The site on this target, a hydrogenase protein from Pseudomonadota or possibly one domain of it, posed a problem of mixed chemistry. It is mostly helical, and its aliphatic and aromatic side chains lie among acids and arginines, so a binder had to cover greasy surface while accommodating both kinds of charge. None of these binders was made or assayed; all structures and binding effects are predictions.

Target sequence: MDEVGHSLSPTLEAFAVLLNRFEKLHGLARLDEAGFERFAATLGDSVVLFAEDPAHVPETWDVAVVLVELLTSLDRRLRAGVLEPASARRLAPRYGFGIWPALVFLRDGGYVGVIEGMRNWQEYRREVAAMLDRPVRRAPVPGAAVRAEGVAGTCHRGIPP

Starting 63-residue minibinder: QNEAEVEIIEYMLRALIRLLAEFREMLASGDFENEEEREQIQQRIAFLEYRIDYLREKLEEEQ

In silico complex, binder last:
Amino acid sequence: MDEVGHSLSPTLEAFAVLLNRFEKLHGLARLDEAGFERFAATLGDSVVLFAEDPAHVPETWDVAVVLVELLTSLDRRLRAGVLEPASARRLAPRYGFGIWPALVFLRDGGYVGVIEGMRNWQEYRREVAAMLDRPVRRAPVPGAAVRAEGVAGTCHRGIPP
Amino acid sequence: QNEAEVEIIEYMLRALIRLLAEFREMLASGDFENEEEREQIQQRIAFLEYRIDYLREKLEEEQ
């Protein structure tokens, strides 16, 4: 086991090393809050992993690995990023999810939906396909600026039409 | 450095083994629409098996 990084969670430090590798090898962009805003404003389909501290929520490792596999299976049709736990926690209220980690889907600067918590592969495959077919909820510039941009009050994620 | 690498490999192995089990279950249960999907699942299994074997070898070298 790893004693070198115990000034912070050794697991969190190892996770940061993995994310750096995934950025270089798989294009999983490492985002802070400012980077997220720029990333989210870019046109096209994208997904952002809202990571939790993997020492507390080990599923964060699994979802990061599965995300890379999903990107490969979709022939890189999605741009992908990851928010480190501190930044993810600060931005999460915008999107209104409560189960960690989460995958937030964006298109053309707007919110599409979120997948909360760890899912099995069949669930991810179906839900991601649905996200890619789902229309953008509203124009890239939301008409209700006081509402969090990731929390579309009329968003139908988790609420059937 | 080697300590961090061991931890990374261990977490990756756990995730990949779980994913492999899911693909194997999909294949065994017939959870696919057609032969093309079946072949895609088989290819994913082969790729995961290769990666898992590679990481197991790397883990042994680090220990």

The binder began with its first helix laid across the site, with further contacts from a loop and the second helix. A script chose the changes, making each mutant from the best design so far.

The first mutant changed leucine 19 to glutamate and phenylalanine 23 to methionine in the first helix. Both original residues rested against the target's Trp121, and Leu19 also met its Glu69. Next to the starting design, this mutant was predicted to bind far worse. It could not be placed reliably on the target. An acid beside Glu69 and the loss of an aromatic partner for Trp121 are both plausible causes, and the pair could not be separated.

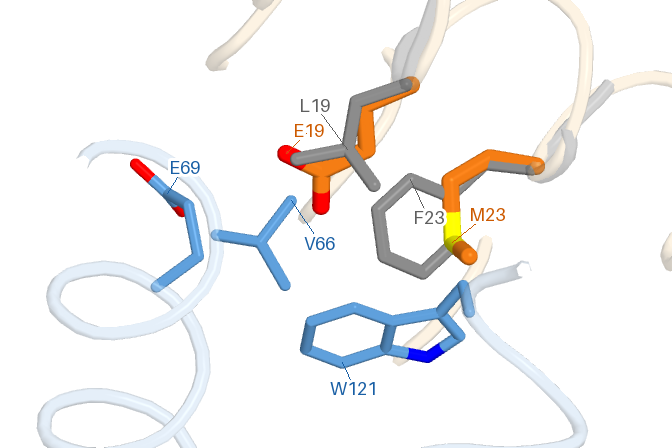
Leucine 19 to glutamate and phenylalanine 23 to methionine, overlaid on the earlier pose near target Val66, Glu69 and Trp121, with old side chains gray, new ones orange and target residues blue. Throughout, dashed lines are the polar contacts of just the one model drawn; the text goes by what most predictions agree on, which may be fewer bonds.

On the second helix, the binder was changed at arginine 44 to leucine and arginine 51 to tyrosine. Each arginine had formed a salt bridge with the target's Glu69. What followed was a predicted impairment of binding. The complex became uncertain, perhaps because Glu69 lost both positive partners at once.

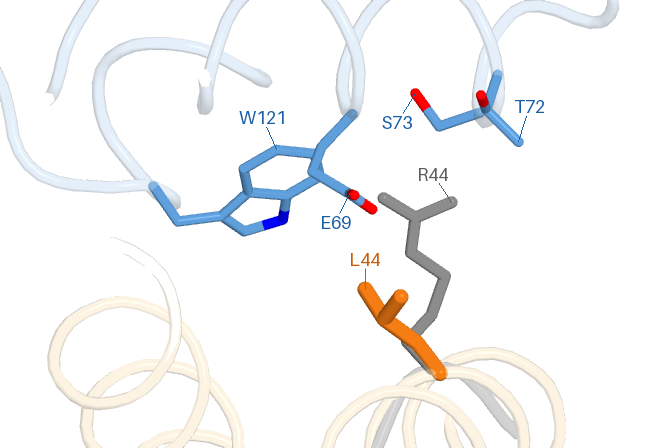
Arginine 44 to leucine, overlaid on the earlier pose near target Glu69, Thr72, Ser73 and Trp121.

Glutamate 22 to lysine altered a first-helix residue that lay against the target's Asn120 and Trp121 and hydrogen-bonded to the Trp121 backbone. The mutant's predicted affinity fell sharply. No dependable binding arrangement emerged. A carboxylate can accept a hydrogen bond from a backbone amide and lysine cannot, which probably cost the binder an anchor.

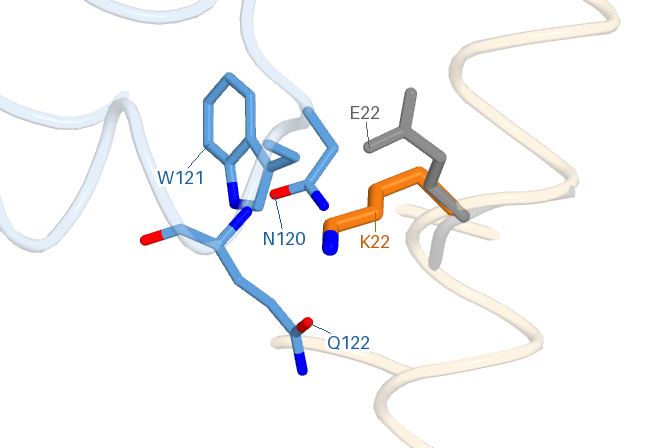
Glutamate 22 to lysine, overlaid on the earlier pose near target Asn120, Trp121 and Gln122.

Glutamate 37 to arginine involved a second-helix residue that only grazed the target's Arg125. In the modelled complex, this was a strongly affinity-reducing change. The binder's position was left in doubt. So light a contact hardly explains so large a loss, although facing one arginine with another may have been repulsive.

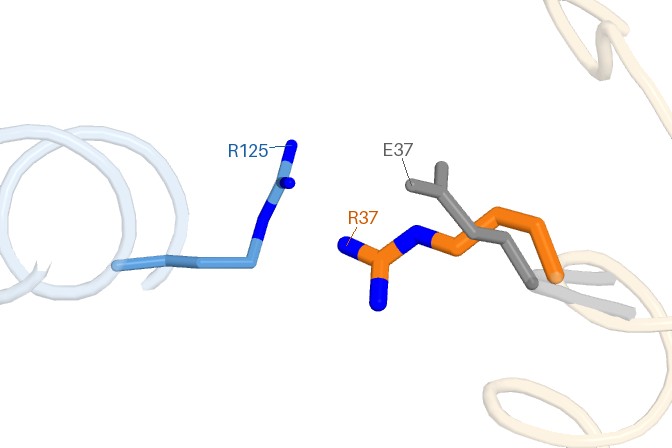
Glutamate 37 to arginine, overlaid on the earlier pose near target Arg125.

In the binder's loop, aspartate 31 to proline replaced a residue that touched and hydrogen-bonded to the target's Gln122. In silico, affinity was about on par with the starting design, which was retained. Proline made no consistent target contact, suggesting that this peripheral hydrogen bond was worth little.

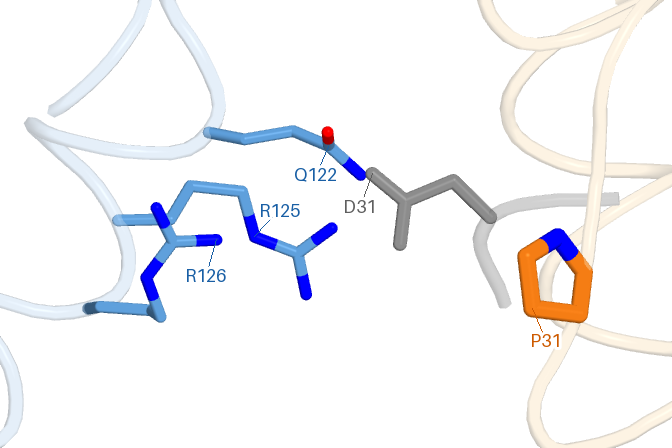
Aspartate 31 to proline, with target Gln122, Arg125 and Arg126.

Early in the first helix came glutamate 7 to leucine. The glutamate had hydrogen-bonded to the target's Thr11 and leaned on its Ala14. Taken alone, this mutant was predicted to bind much more tightly, and it became the best design so far. Leucine kept the Ala14 contact and traded the hydrogen bond for contact with Pro10. Those two nonpolar residues probably offered a patch that leucine could cover without the cost of stripping water from a charge.

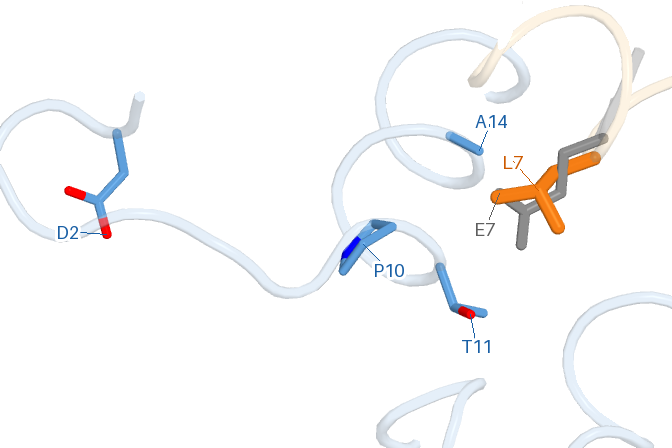
Glutamate 7 to leucine, with target Asp2, Pro10, Thr11 and Ala14.

One turn along, glutamate 10 to lysine reversed the charge of a residue with no regular target contact. Next to the Leu7 design, this mutant was predicted to bind better, and it was carried forward. The lysine also stayed clear of the target, while the binder's Glu37 gained a salt bridge to the target's Arg125. The effect was presumably indirect, perhaps through a more favorable overall charge or a small shift in seating.

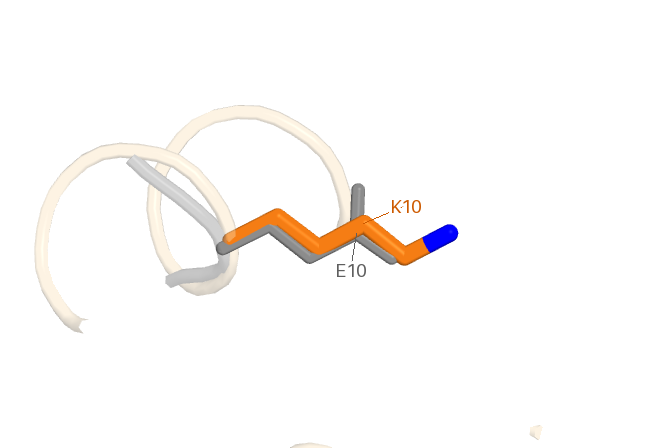
Glutamate 10 to lysine, with no target residue close enough to be drawn.

The binder, now carrying Leu7 and Lys10, was changed at arginine 51 to glutamate, at a position that bridged to the target's Glu69. The computed result was essentially no net effect on binding, and Arg51 stayed. The glutamate made no lasting target contact. The binder's Met12 and Phe23 picked up the target's Val65 and Glu69 respectively, while its Ala4 lost Ala14 and its Ile8 lost Leu18. This salt bridge seemed dispensable, at least with Arg44 still present.

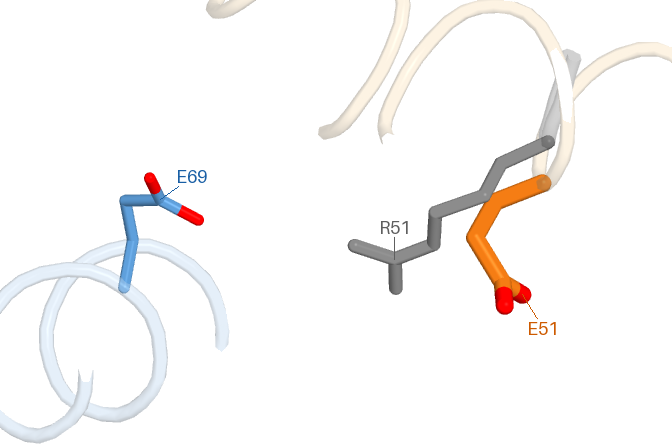
Arginine 51 to glutamate, with target Glu69.

Arginine 14 to glutamate reversed a charge in the first helix. In the best design so far, this arginine hydrogen-bonded to the backbone of the target's Pro58 and formed a salt bridge with its Asp62. Predicted affinity decreased greatly. The mutant had no well-defined place on the target. Glutamate could not donate to a backbone carbonyl and would have faced another acid, so both interactions were probably forfeited.

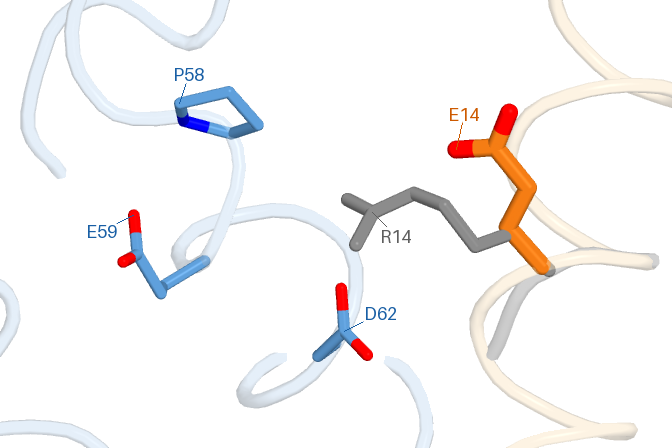
Arginine 14 to glutamate, with target Pro58, Glu59 and Asp62.

Arginine 18 to tyrosine came a turn further on, where the arginine lay against the target's Met118. For the predicted complex, this was an affinity-reducing change. Tyrosine kept Met118 and added Asn120, so lost contacts did not explain the result. Arg18 had bridged to the target's Asp62 in the starting design, and its charge may still have helped near that acid.

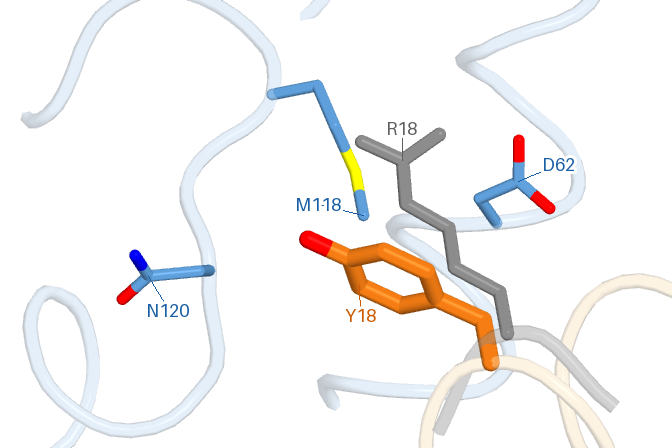
Arginine 18 to tyrosine, with target Asp62, Met118 and Asn120.

Leucine 7 to histidine revisited the residue covering the target's Pro10 and Ala14. In silico, affinity declined steeply relative to the best design so far. The binding geometry could not be established. A flat, polar imidazole was probably a poor substitute for leucine on that nonpolar patch.

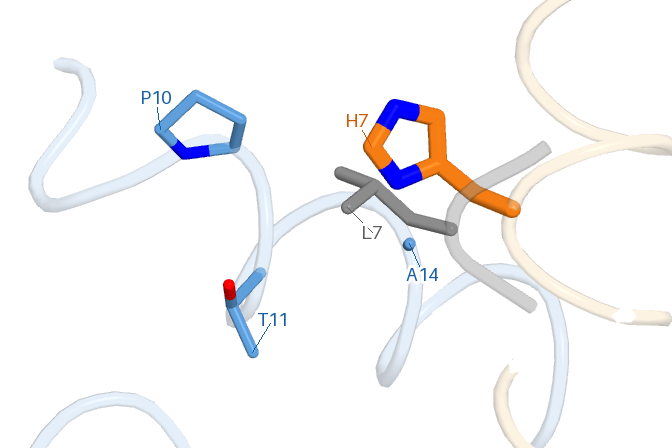
Leucine 7 to histidine, with target Pro10, Thr11 and Ala14.

Leucine 7 to glutamate put the original residue back at the same Pro10 and Ala14 contact, this time with the binder's Lys10 present. Taken alone, the mutant was expected to bind much less tightly. Glutamate regained its hydrogen bond to Thr11 and touched Ala14, but left Pro10. The binder's Ile8 also lost the target's Leu18, and its Tyr11 lost Thr11. Nonpolar coverage again appeared to be worth more than the hydrogen bond.

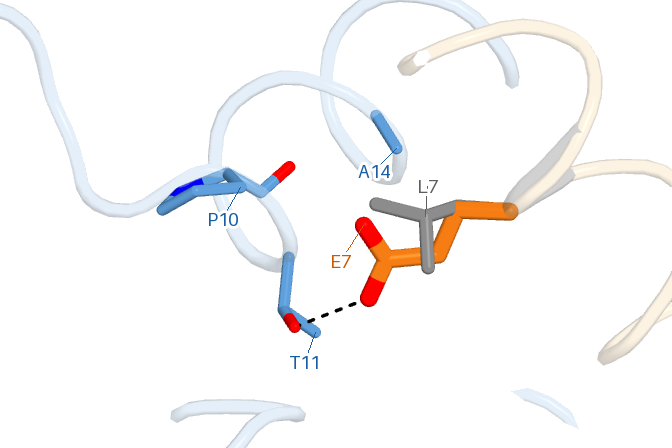
Leucine 7 to glutamate, with target Pro10, Thr11 and Ala14.

Glutamate 5 to leucine altered a first-helix residue that formed a salt bridge with the target's Arg21. Next to the best design so far, the mutant was predicted to bind worse. Leucine found no stable contact, so the binder apparently gave up a charge pair for nothing. The same substitution that helped at position 7 here faced a charged neighbor.

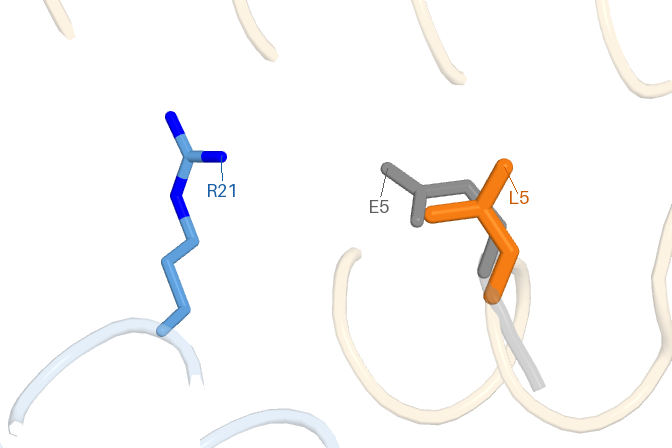
Glutamate 5 to leucine, with target Arg21.

The binder was next changed at leucine 7 to phenylalanine and arginine 44 to lysine. Leu7 covered the target's Pro10 and Ala14, while Arg44 bridged to Glu69 and by now also lay against Trp121. The predicted consequence was impaired binding. Phenylalanine only brushed Thr11 and Ala14, and lysine kept the salt bridge but lost Trp121. Each change reduced packing, and either could have been responsible.

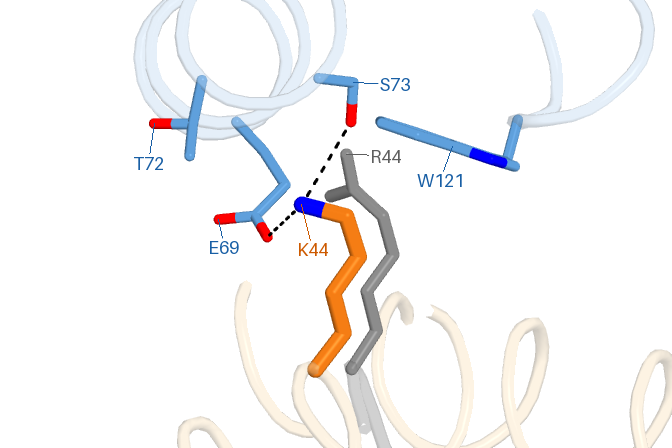
Arginine 44 to lysine, with target Glu69, Thr72, Ser73 and Trp121.

Arginine 14 to tyrosine was combined with alanine 15 to arginine. Arg14 engaged the target's Pro58 backbone and Asp62, and Ala15 sat against Asp62 and Val65. Computed affinity dropped heavily. No trustworthy model of the complex resulted. Tyrosine removed the charge facing Asp62, and arginine may have been too bulky for the alanine's space, but their shares were unknown.

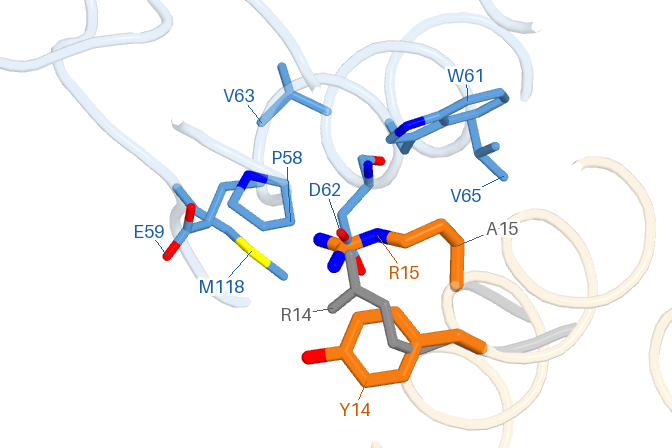
Arginine 14 to tyrosine and alanine 15 to arginine, overlaid on the earlier pose near target Pro58, Trp61, Asp62 and Val65.

Another mutant paired isoleucine 8 to proline with arginine 44 to tyrosine. Ile8 nestled among the target's Ala14, Val17, Leu18 and Trp61, and Arg44 met Glu69 and Trp121. Together, these were predicted to be strongly affinity-reducing changes. The binder's placement was unresolved. Proline could have disrupted the helix and emptied a hydrophobic hollow, though the loss of Arg44 may also have contributed.

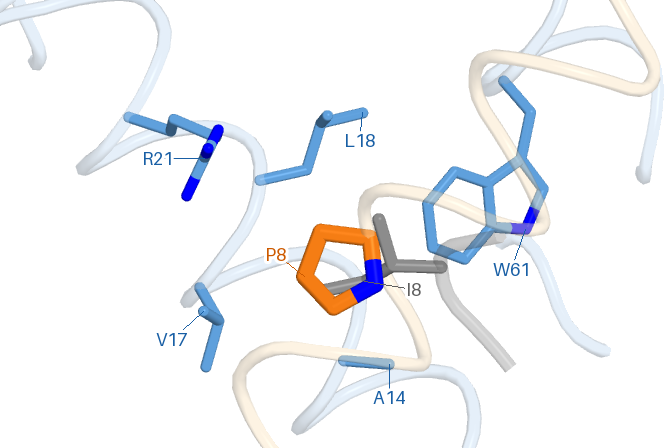
Isoleucine 8 to proline, with target Ala14, Val17, Leu18, Arg21 and Trp61.

Phenylalanine 23 to histidine came with leucine 48 to isoleucine. Phe23 rested on the target's Trp121, while Leu48, in the second helix, had no persistent target contact. In silico, affinity improved over the best design so far, and both changes were kept. Histidine stayed against Trp121 and added a hydrogen bond to it, and Ile48 remained off the interface. The gain came although the binder's Arg44 lost its bridge to Glu69 and its Tyr11 lost Thr11. A ring that also hydrogen-bonds is an attractive explanation, but Ile48 could have helped through the binder's own packing.

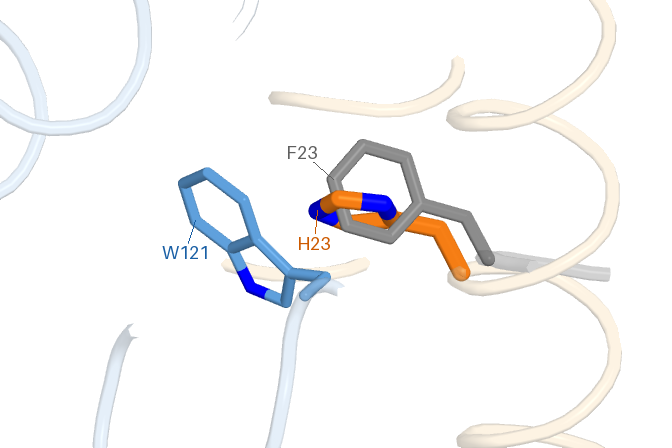
Phenylalanine 23 to histidine, with target Trp121.

On that design came alanine 15 to proline and arginine 18 to proline. Ala15 touched the target's Asp62 and Val65, and Arg18 its Met118. This mutant was expected to bind much less tightly, and was not kept. Pro15 preserved the alanine's contacts, but Pro18 no longer engaged the target. The binder's Leu16 gained Glu69 and its Glu22 a hydrogen bond to the Gln122 backbone, while its Ala4 lost Ala14 and its Ile8 lost Trp61. Two prolines, unable to donate backbone hydrogen bonds, probably strained the main binding helix.

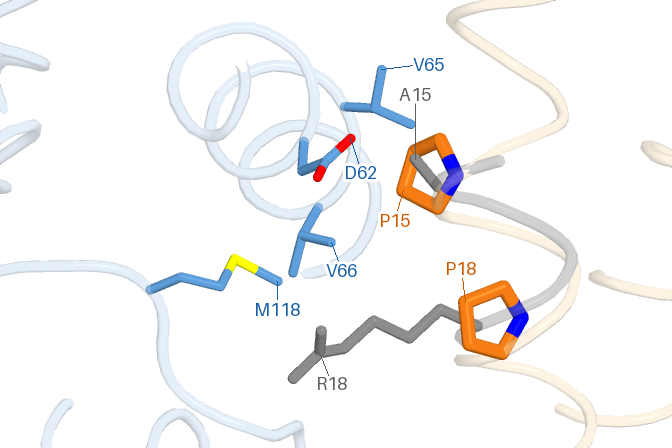
Alanine 15 to proline and arginine 18 to proline, with target Asp62, Val65, Val66 and Met118.

The best design overall carried glutamate 7 to leucine, glutamate 10 to lysine, phenylalanine 23 to histidine and leucine 48 to isoleucine. It was predicted to bind far better than the start, with a confidently modelled interface.

Final sequence: QNEAEVLIIKYMLRALIRLLAEHREMLASGDFENEEEREQIQQRIAFIEYRIDYLREKLEEEQ

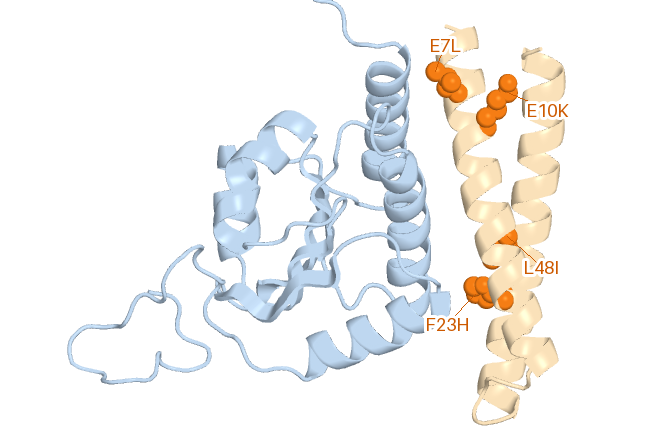
The final complex, with the target pale blue, the binder pale orange and side chains that differ from the start as orange spheres.

The predictions favored an unbroken first helix with nonpolar side chains along its contact face. The clearest preference was for leucine at binder position 7, over the target's Pro10 and Ala14. Beside it, the binder's Ile8, Tyr11 and Met12 covered the target's Val17, Leu18, Phe22 and Trp61, a small Ala15 and Leu16 met Val65, and Leu19, His23, Met26 and Arg44 gathered around Trp121. Those assignments rested on modelled contacts or paired changes, so they were less certain.

Among the binder's polar positions, the predictions favored arginine at 14 for the target's Asp62 and Pro58 backbone, glutamate at 22 for the Trp121 backbone, and glutamate at 5 for Arg21. They also preferred Arg18 to tyrosine, Glu37 to arginine and Lys10 to glutamate, for less evident reasons. The binder's Asp31 hydrogen bond and either single bridge to Glu69 appeared expendable. What the predictions disfavored was a polar residue at position 7, charge reversal at 14 or 22, replacing both Arg44 and Arg51 with uncharged residues, and mutants that put proline into the binding helix.